Student: The target is an HTH luxR-type domain-containing protein from unclassified Candidatus Gastranaerophilales: MLGHEITNVKRENSKSILTGRELEYLSLASIGCENKMIGTILTVSKATVKKTFETVFVKLHARNRAHAVTIAFVHNILSEEIIRNITDKYSEKLQKYFYQD

The starting binder is a nanobody, numbered sequentially along its chain: QVQLVESGGGLVQAGGSLRLSCAASGFTFSILVVRWYRQAPGKEREWVAAIPIIVGVTYYADSVKGRFTISRDNAKNTVYLQMNSLKPEDTAVYYCNVNVAGPDDSTDNYWGQGTQVTVSA

Predicted complex (target, then binder):
């Protein structure tokens, strides 16, 4: 008898809907970074940031980034722990470019 | 409509403590970050501390690390700056800055009126 693991679509959780990179974009937005600053922190163009958020909005059925952040929290796609981990990863750049502005 | 009310400033001897408050009201959009700045006479305004509201991770200028603590009380829409081990060089007007979500990917900044802190030798 062949063993099959059936992926439960209901168990398709919040982590599978956004990529790790998309979570970084949304986490930086949640702490107040605008597209230009997100581009500086993640070393990508402002245009790439805008395009990435358009994808995130479609995936989350969000009207805008404030709404996307809210949806992500409600569905446990974002959490204080996730945001803290991402901000720690980029701590030096955030201190240098974002908080001292 | 929007109000930022800073309080807690005053005169204190070196080594003393003060707690500043920044109470926010009237905001229809989400507050994202609260920062404290200070400006001494004849100097440029300098950043002191920051707290993003959603996560509560704190950031400090090197000159105040270990002496100052920024904290939040989201139920009261108030941010505090506990200032310990005060030095004469901490003498300045302290300003609360509130960064709020704007339309699209923009944000807006709001400034309080400032509160005077004077540290005597």
């Amino acid at each position: 008898m062949l063993g099959h693991e059936i992926t439960n679509v209901k168990r398709e959780n919040s982590k599978s809907i956004l990529t790790g990179r998309e979570l970084e974009y949304l986490s930086l937005a949640s702490i107040g970074c605008e597209n230009k600053m997100i581009g500086t922190i993640l070393t990508v163009s402002k245009a790439t940031v805008k395009k990435t958020f358009e994808t995130v909005f479609v995936k989350l059925h969000a009207r805008n980034r404030a709404h996307a952040v809210t949806i992500a929290f409600v569905h446990n796609i974002l959490s204080e722990e996730i945001i803290r981990n991402i901000t720690d990863k980029y701590s030096e750049k955030l201190q240098k470019y974002f908080y001292q502005d | 409509q929007v109000q930022l009310v800073e309080s807690g400033g005053g005169l204190v001897q070196a080594g003393g403590s003060l707690r500043l408050s920044c109470a926010a009201s009237g905001f229809t959009f989400s507050i994202l970050v609260v920062r404290w700045y200070r400006q001494a006479p004849g100097k440029e305004r300098e950043w002191v501390a920051a707290i993003p509201i959603i996560v509560g991770v704190t950031y400090y200028a090197d000159s105040v690390k270990g002496r100052f603590t920024i904290s939040r009380d989201n139920a009261k829409n108030t941010v505090y700056l506990q200032m310990n081990s005060l030095k004469p060089e901490d003498t300045a007007v302290y300003y609360c800055n509130v960064n709020v979500a704007g339309p699209d990917d923009s944000t807006d900044n709001y400034w309080g009126q400032g509160t005077q802190v004077t540290v005597s030798a």

How does it sit?

Tutor: The structures are computed rather than measured, and each change in binding reflects how a prediction model rates that variant's interface. CDR2 lies against target helices, contacting I31, F73 and I83, while CDR3 reaches target E34, N35 and R65. CDR1 touches target G32 and, with the framework, meets the target's tail around Y99. This design is our first reference.

Student: Round one makes two CDR2 substitutions, P52->E and I54->F. P52 rests on target I31 and Y99, and I54 on target S30 and F73. What happens?

Tutor: The pair is predicted to destabilize the complex greatly, and no reliable pose emerges. A charge in nonpolar surroundings or an oversized ring could be responsible.

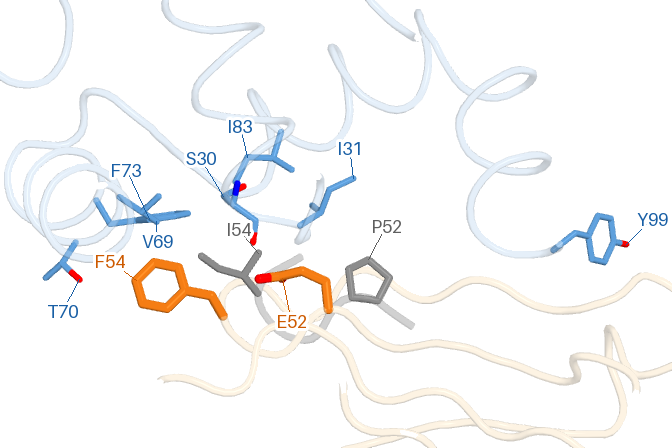
P52->E and I54->F near target I31, F73 and Y99, with old side chains gray, new ones orange and target residues blue. These views use one predicted model apiece and draw its polar contacts as dashes; only those that persist from model to model count as bonds in the text.

Student: What about V55->L and V57->I in CDR2? V55 contacts target E80, I83 and R84, and V57 also leans on R84.

Tutor: This is computed to be strongly unfavorable, with no dependable placement. Both stay hydrophobic, so the extra bulk may be the difficulty.

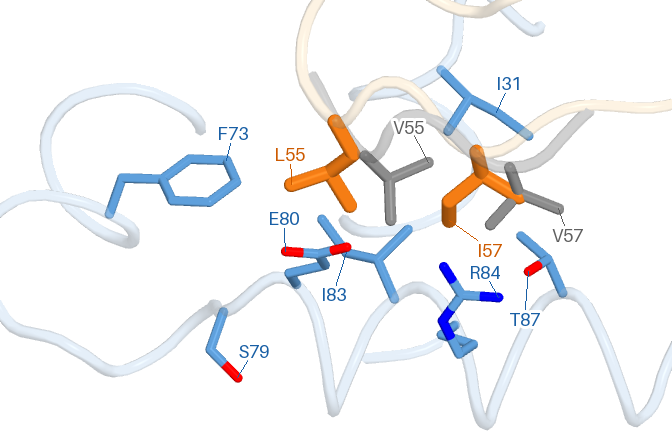
V55->L and V57->I beside target E80, I83 and R84.

Student: Round three combines I54->S with Y59->L. I54 touches target S30 and F73, and Y59, also in CDR2, lies against target Y99.

Tutor: A large destabilization is predicted, and the pose becomes uncertain. Both side chains shrink, plausibly giving up nonpolar contact.

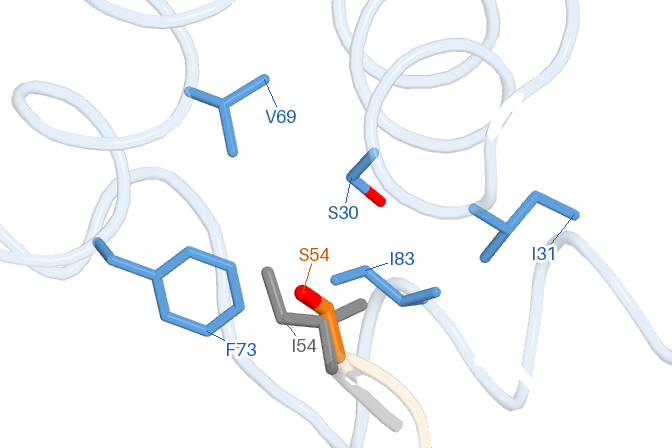
I54->S near target S30 and F73, overlaid on the earlier pose.

Student: And L32->E with P52->K? L32, in CDR1, sits on target G32, and P52 on target I31 and Y99.

Tutor: They are computed to be very unfavorable, leaving no trustworthy pose. Burying either charge would cost it its surrounding water, which may explain this.

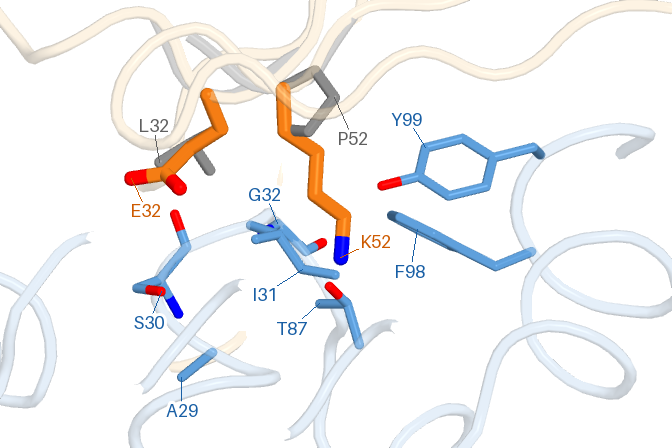
L32->E and P52->K near target I31, G32 and Y99, overlaid on the earlier pose.

Student: Round five has Y59->F, at the contact with target Y99, and D105->A. In CDR3, D105 hydrogen-bonds to target N35 and touches R65.

Tutor: These are predicted to destabilize the complex. F59 keeps target Y99 and adds S91 and L94, but A105 only grazes target E34 and R65. The lost hydrogen bond is a plausible cause, though neither substitution is isolated.

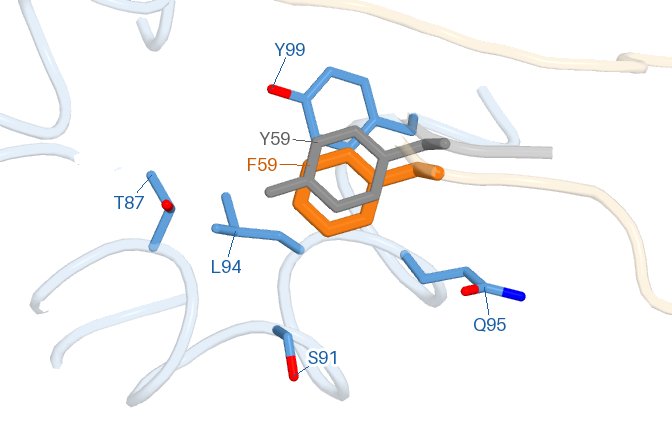
Y59->F among target S91, L94 and Y99.

Student: How do Y59->W and T107->K fare? Y59 meets target Y99, and T107, in CDR3, hydrogen-bonds to target E34 through side chain and backbone.

Tutor: They are computed to be highly unfavorable. The binder shifts, W59 meets target I31, T87 and F98, and binder R35 and W47 lose their bonds to the target's Y99 backbone. K107 finds no lasting partner, so releasing target E34 may contribute.

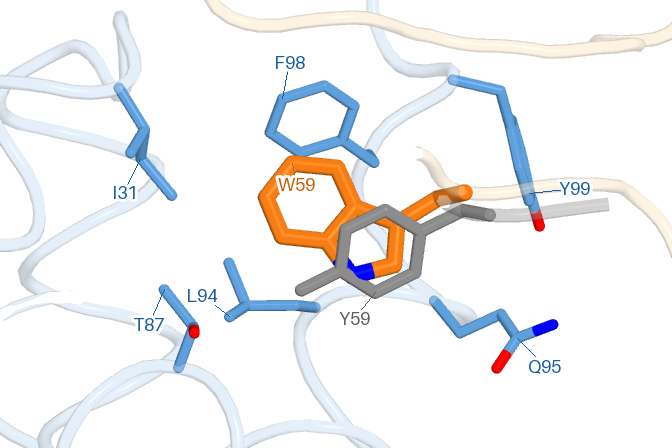
Y59->W near target I31, T87 and F98.

Student: Round seven is V33->I in CDR1 and N99->L in CDR3. Binder V33 touches target Y99, while binder N99 just brushes target G32.

Tutor: Together they are predicted to destabilize the complex severely. No credible pose results, and the old contacts offer little explanation.

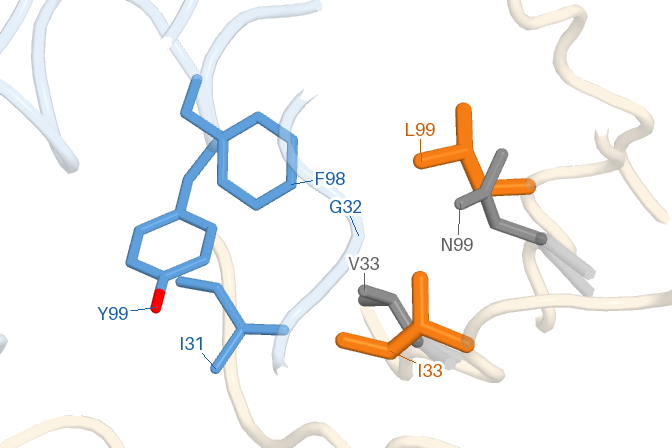
V33->I and N99->L near target G32 and Y99.

Student: Suppose Y59->F, next to target Y99, comes with D105->W, next to target N35 and R65?

Tutor: That is computed to be strongly unfavorable, with no settled pose. Round five shares F59 and loses less, suggesting that tryptophan suits this polar site even less than alanine.

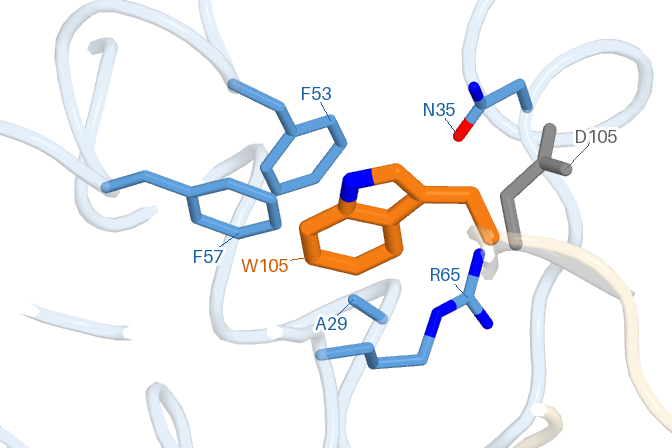
D105->W near target N35 and R65.

Student: Round nine pairs L32->Y, on target G32, with V55->K, on target E80, I83 and R84.

Tutor: A major destabilization is predicted, without a reliable pose. Lysine may sit poorly beside target I83 and R84, so this says little about tyrosine alone.

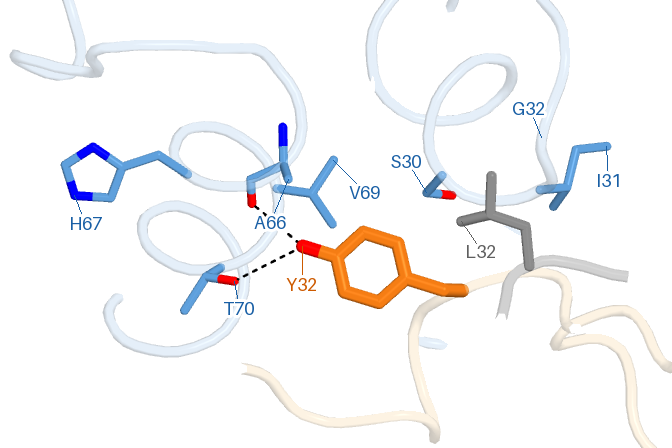
L32->Y near target G32, A66 and V69.

Student: Then come L32->R and Y59->L, replacing the residues against target G32 and Y99 respectively.

Tutor: The combination is computed to be unfavorable. R32 still touches target G32 but approaches target R65, which probably repels it. In a shifted pose, L59 meets target I31, and binder R35 and W47 lose hydrogen bonds to the tail's backbone.

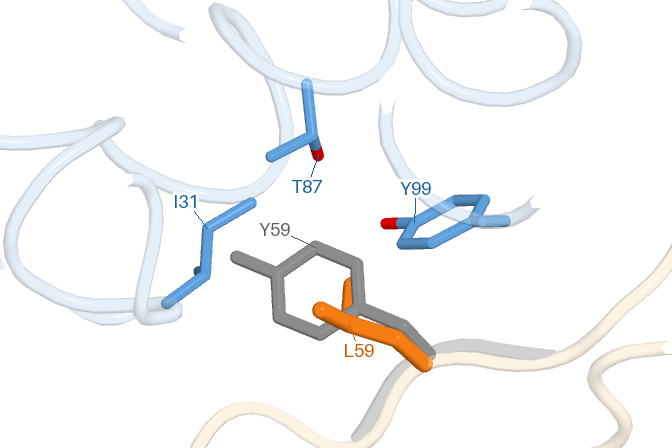
Y59->L near target I31 and Y99, with the old binder overlaid on the new pose.

Student: Round eleven brings L32->W and D104->E. L32 contacts target G32, and D104, in CDR3, has no consistent partner.

Tutor: This pair is predicted to stabilize the complex greatly and becomes the reference. W32 spreads across target S30, I31, G32, A66 and V69, while E104 remains unengaged. The broad ring covering a largely nonpolar patch is the likelier cause, although the substitutions are not separated.

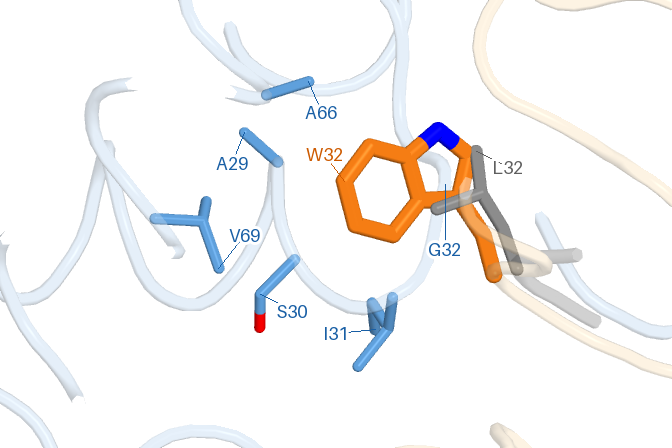
L32->W against target I31, G32, A66 and V69.

Student: From there, what of P52->L and D105->Q? P52 is the residue against target I31, and D105 now forms a salt bridge with target R65 and bonds to its backbone.

Tutor: They are computed to be very unfavorable, and the placement turns uncertain. Glutamine cannot form that salt bridge, and replacing proline may reshape CDR2.

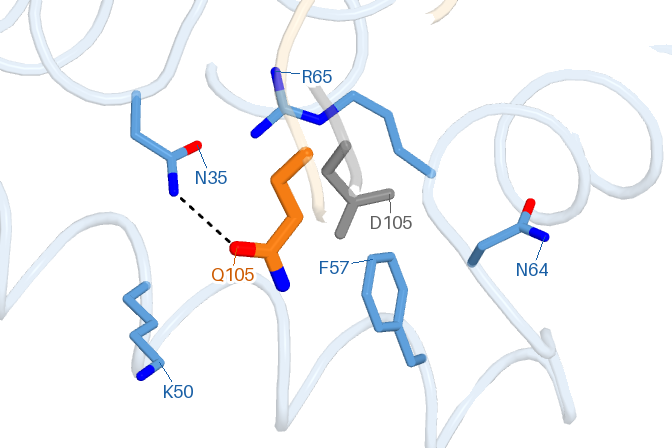
D105->Q near target N35 and R65.

Student: Round thirteen tries V55->I and Y59->K. V55 contacts target E80, I83 and R84, and Y59 now touches target Q95 and Y99.

Tutor: The complex is predicted to be greatly destabilized, with no convincing pose. Position 55 may lack room, or lysine may substitute poorly for a ring.

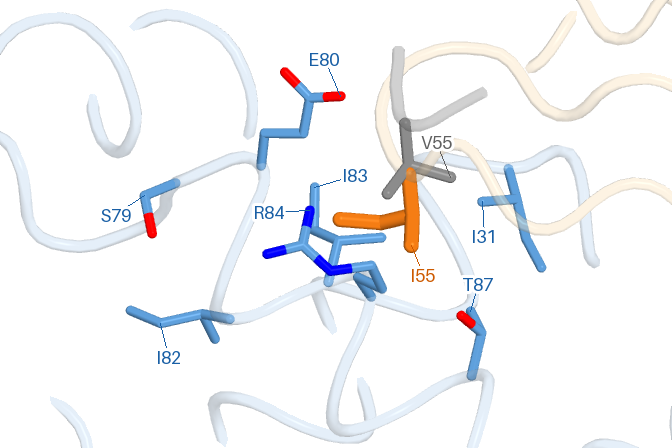
V55->I near target E80, I83 and R84, overlaid on the earlier pose.

Student: And Y59->H with T107->H? Y59 lies on target Q95 and Y99, and T107 hydrogen-bonds to target E34.

Tutor: These are computed to be strongly favorable, giving a new reference. The pose shifts and H59 rests on target T87. H107 keeps the backbone bond to target E34, and also touches target G32 and bonds to its backbone. Binder W32 trades target S30 for R65, binder R45 reaches target D101, and binder V33 and R35 let go of target Y99. The added grip on the target's loop may help, but either histidine could drive the gain.

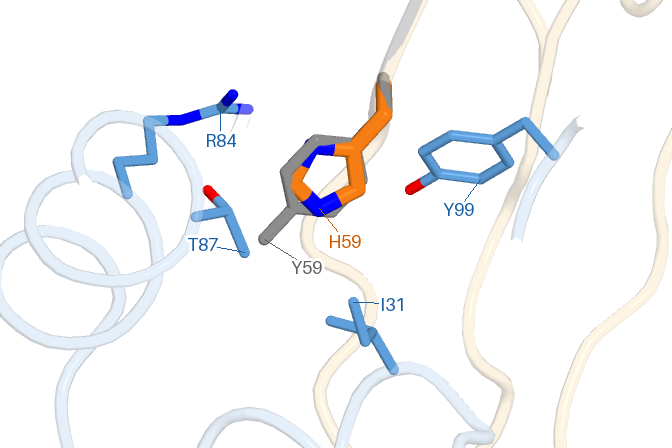
Y59->H near target T87 and Y99, with the old binder overlaid on the new pose.

Student: Round fifteen applies R35->N and P52->R to that design. R35, in CDR1, now only skims target F98, and P52 sits on target I31.

Tutor: A large destabilization is predicted, with no dependable pose. A long, charged arginine probably fits badly against target I31, though R35 may matter too.

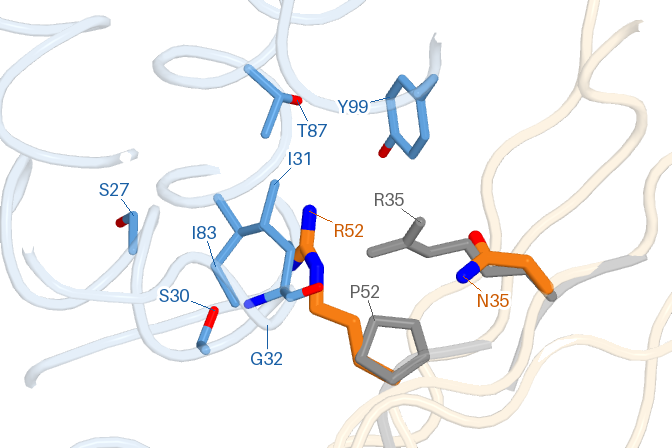
R35->N and P52->R near target I31 and Y99, overlaid on the earlier pose.

Student: What about V33->E and I54->M? V33 lightly touches target I31 and G32, and I54 now lies on target A66, V69 and T70.

Tutor: Highly unfavorable is the computed result, and no pose is well supported. Glutamate may be partly buried, and flexible methionine may fit less snugly than isoleucine.

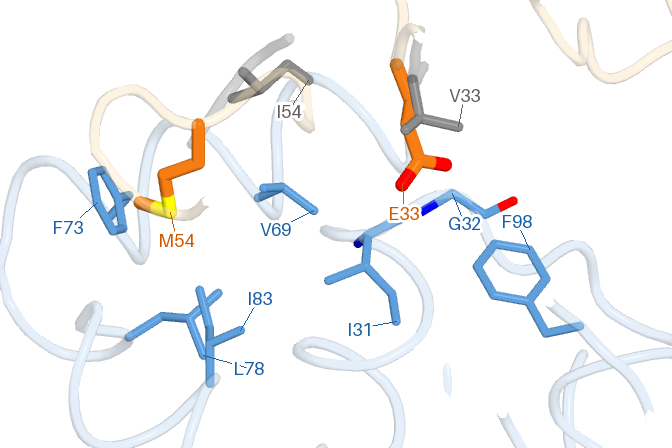
V33->E and I54->M near target I31, G32 and V69, overlaid on the earlier pose.

Student: Round seventeen has W32->R and R35->S. W32 covers target G32, R65, A66 and V69, while R35 makes faint contact with target F98.

Tutor: They are predicted to destabilize the complex sharply, leaving the pose unresolved. Losing the ring and placing a positive charge near target R65 is a likely reason.

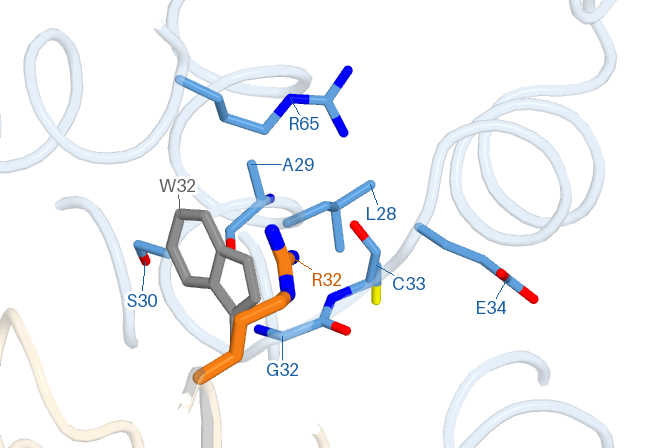
W32->R near target G32 and R65, overlaid on the earlier pose.

Student: And I54->D with T58->R? I54 contacts target A66, V69 and T70, and the backbone of T58, in CDR2, bonds to target R84.

Tutor: This is computed to be strongly unfavorable, with no reliable pose. Aspartate would face a mostly nonpolar surface, and arginine could repel target R84.

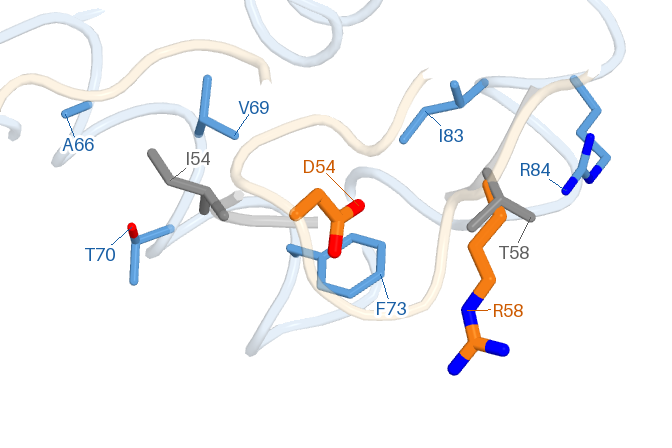
I54->D and T58->R near target V69, T70 and R84, overlaid on the earlier pose.

Student: Which design is best overall?

Tutor: The one from round fourteen, carrying L32->W, Y59->H, D104->E and T107->H. Its interface is confidently modelled, and it is predicted to form a much more stable complex than the start: QVQLVESGGGLVQAGGSLRLSCAASGFTFSIWVVRWYRQAPGKEREWVAAIPIIVGVTHYADSVKGRFTISRDNAKNTVYLQMNSLKPEDTAVYYCNVNVAGPEDSHDNYWGQGTQVTVSA

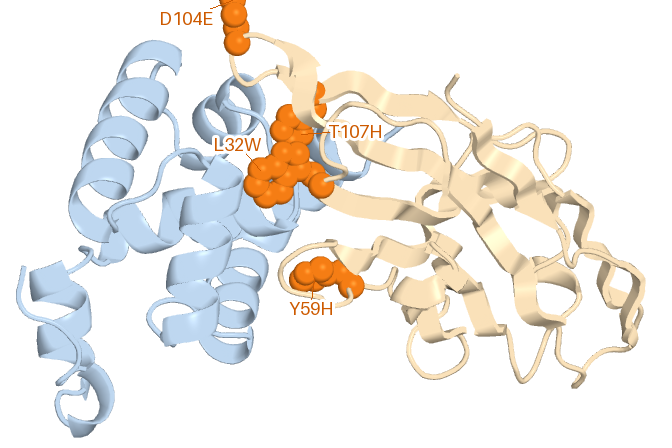
The final complex, with the target pale blue, the binder pale orange and side chains that differ from the start as orange spheres.

Student: So what does this target want from a binder?

Tutor: The predictions favor tryptophan at binder position 32, covering target G32, R65, A66 and V69. In CDR2 they favor the compact nonpolar set P52, I54, V55 and V57 against target I31, V69, F73 and I83, with H59 on target T87. In CDR3 they favor an acidic D105 facing target N35 and R65, and H107 bonding to target G32 and E34. Framework Y37, R45, W47 and W111 hold the target's tail, though none is varied here.

They disfavor charges at binder positions 32, 52 and 54, larger residues at 55, and removing the acid at 105. Since every round changes two residues, these single-position preferences remain inferences.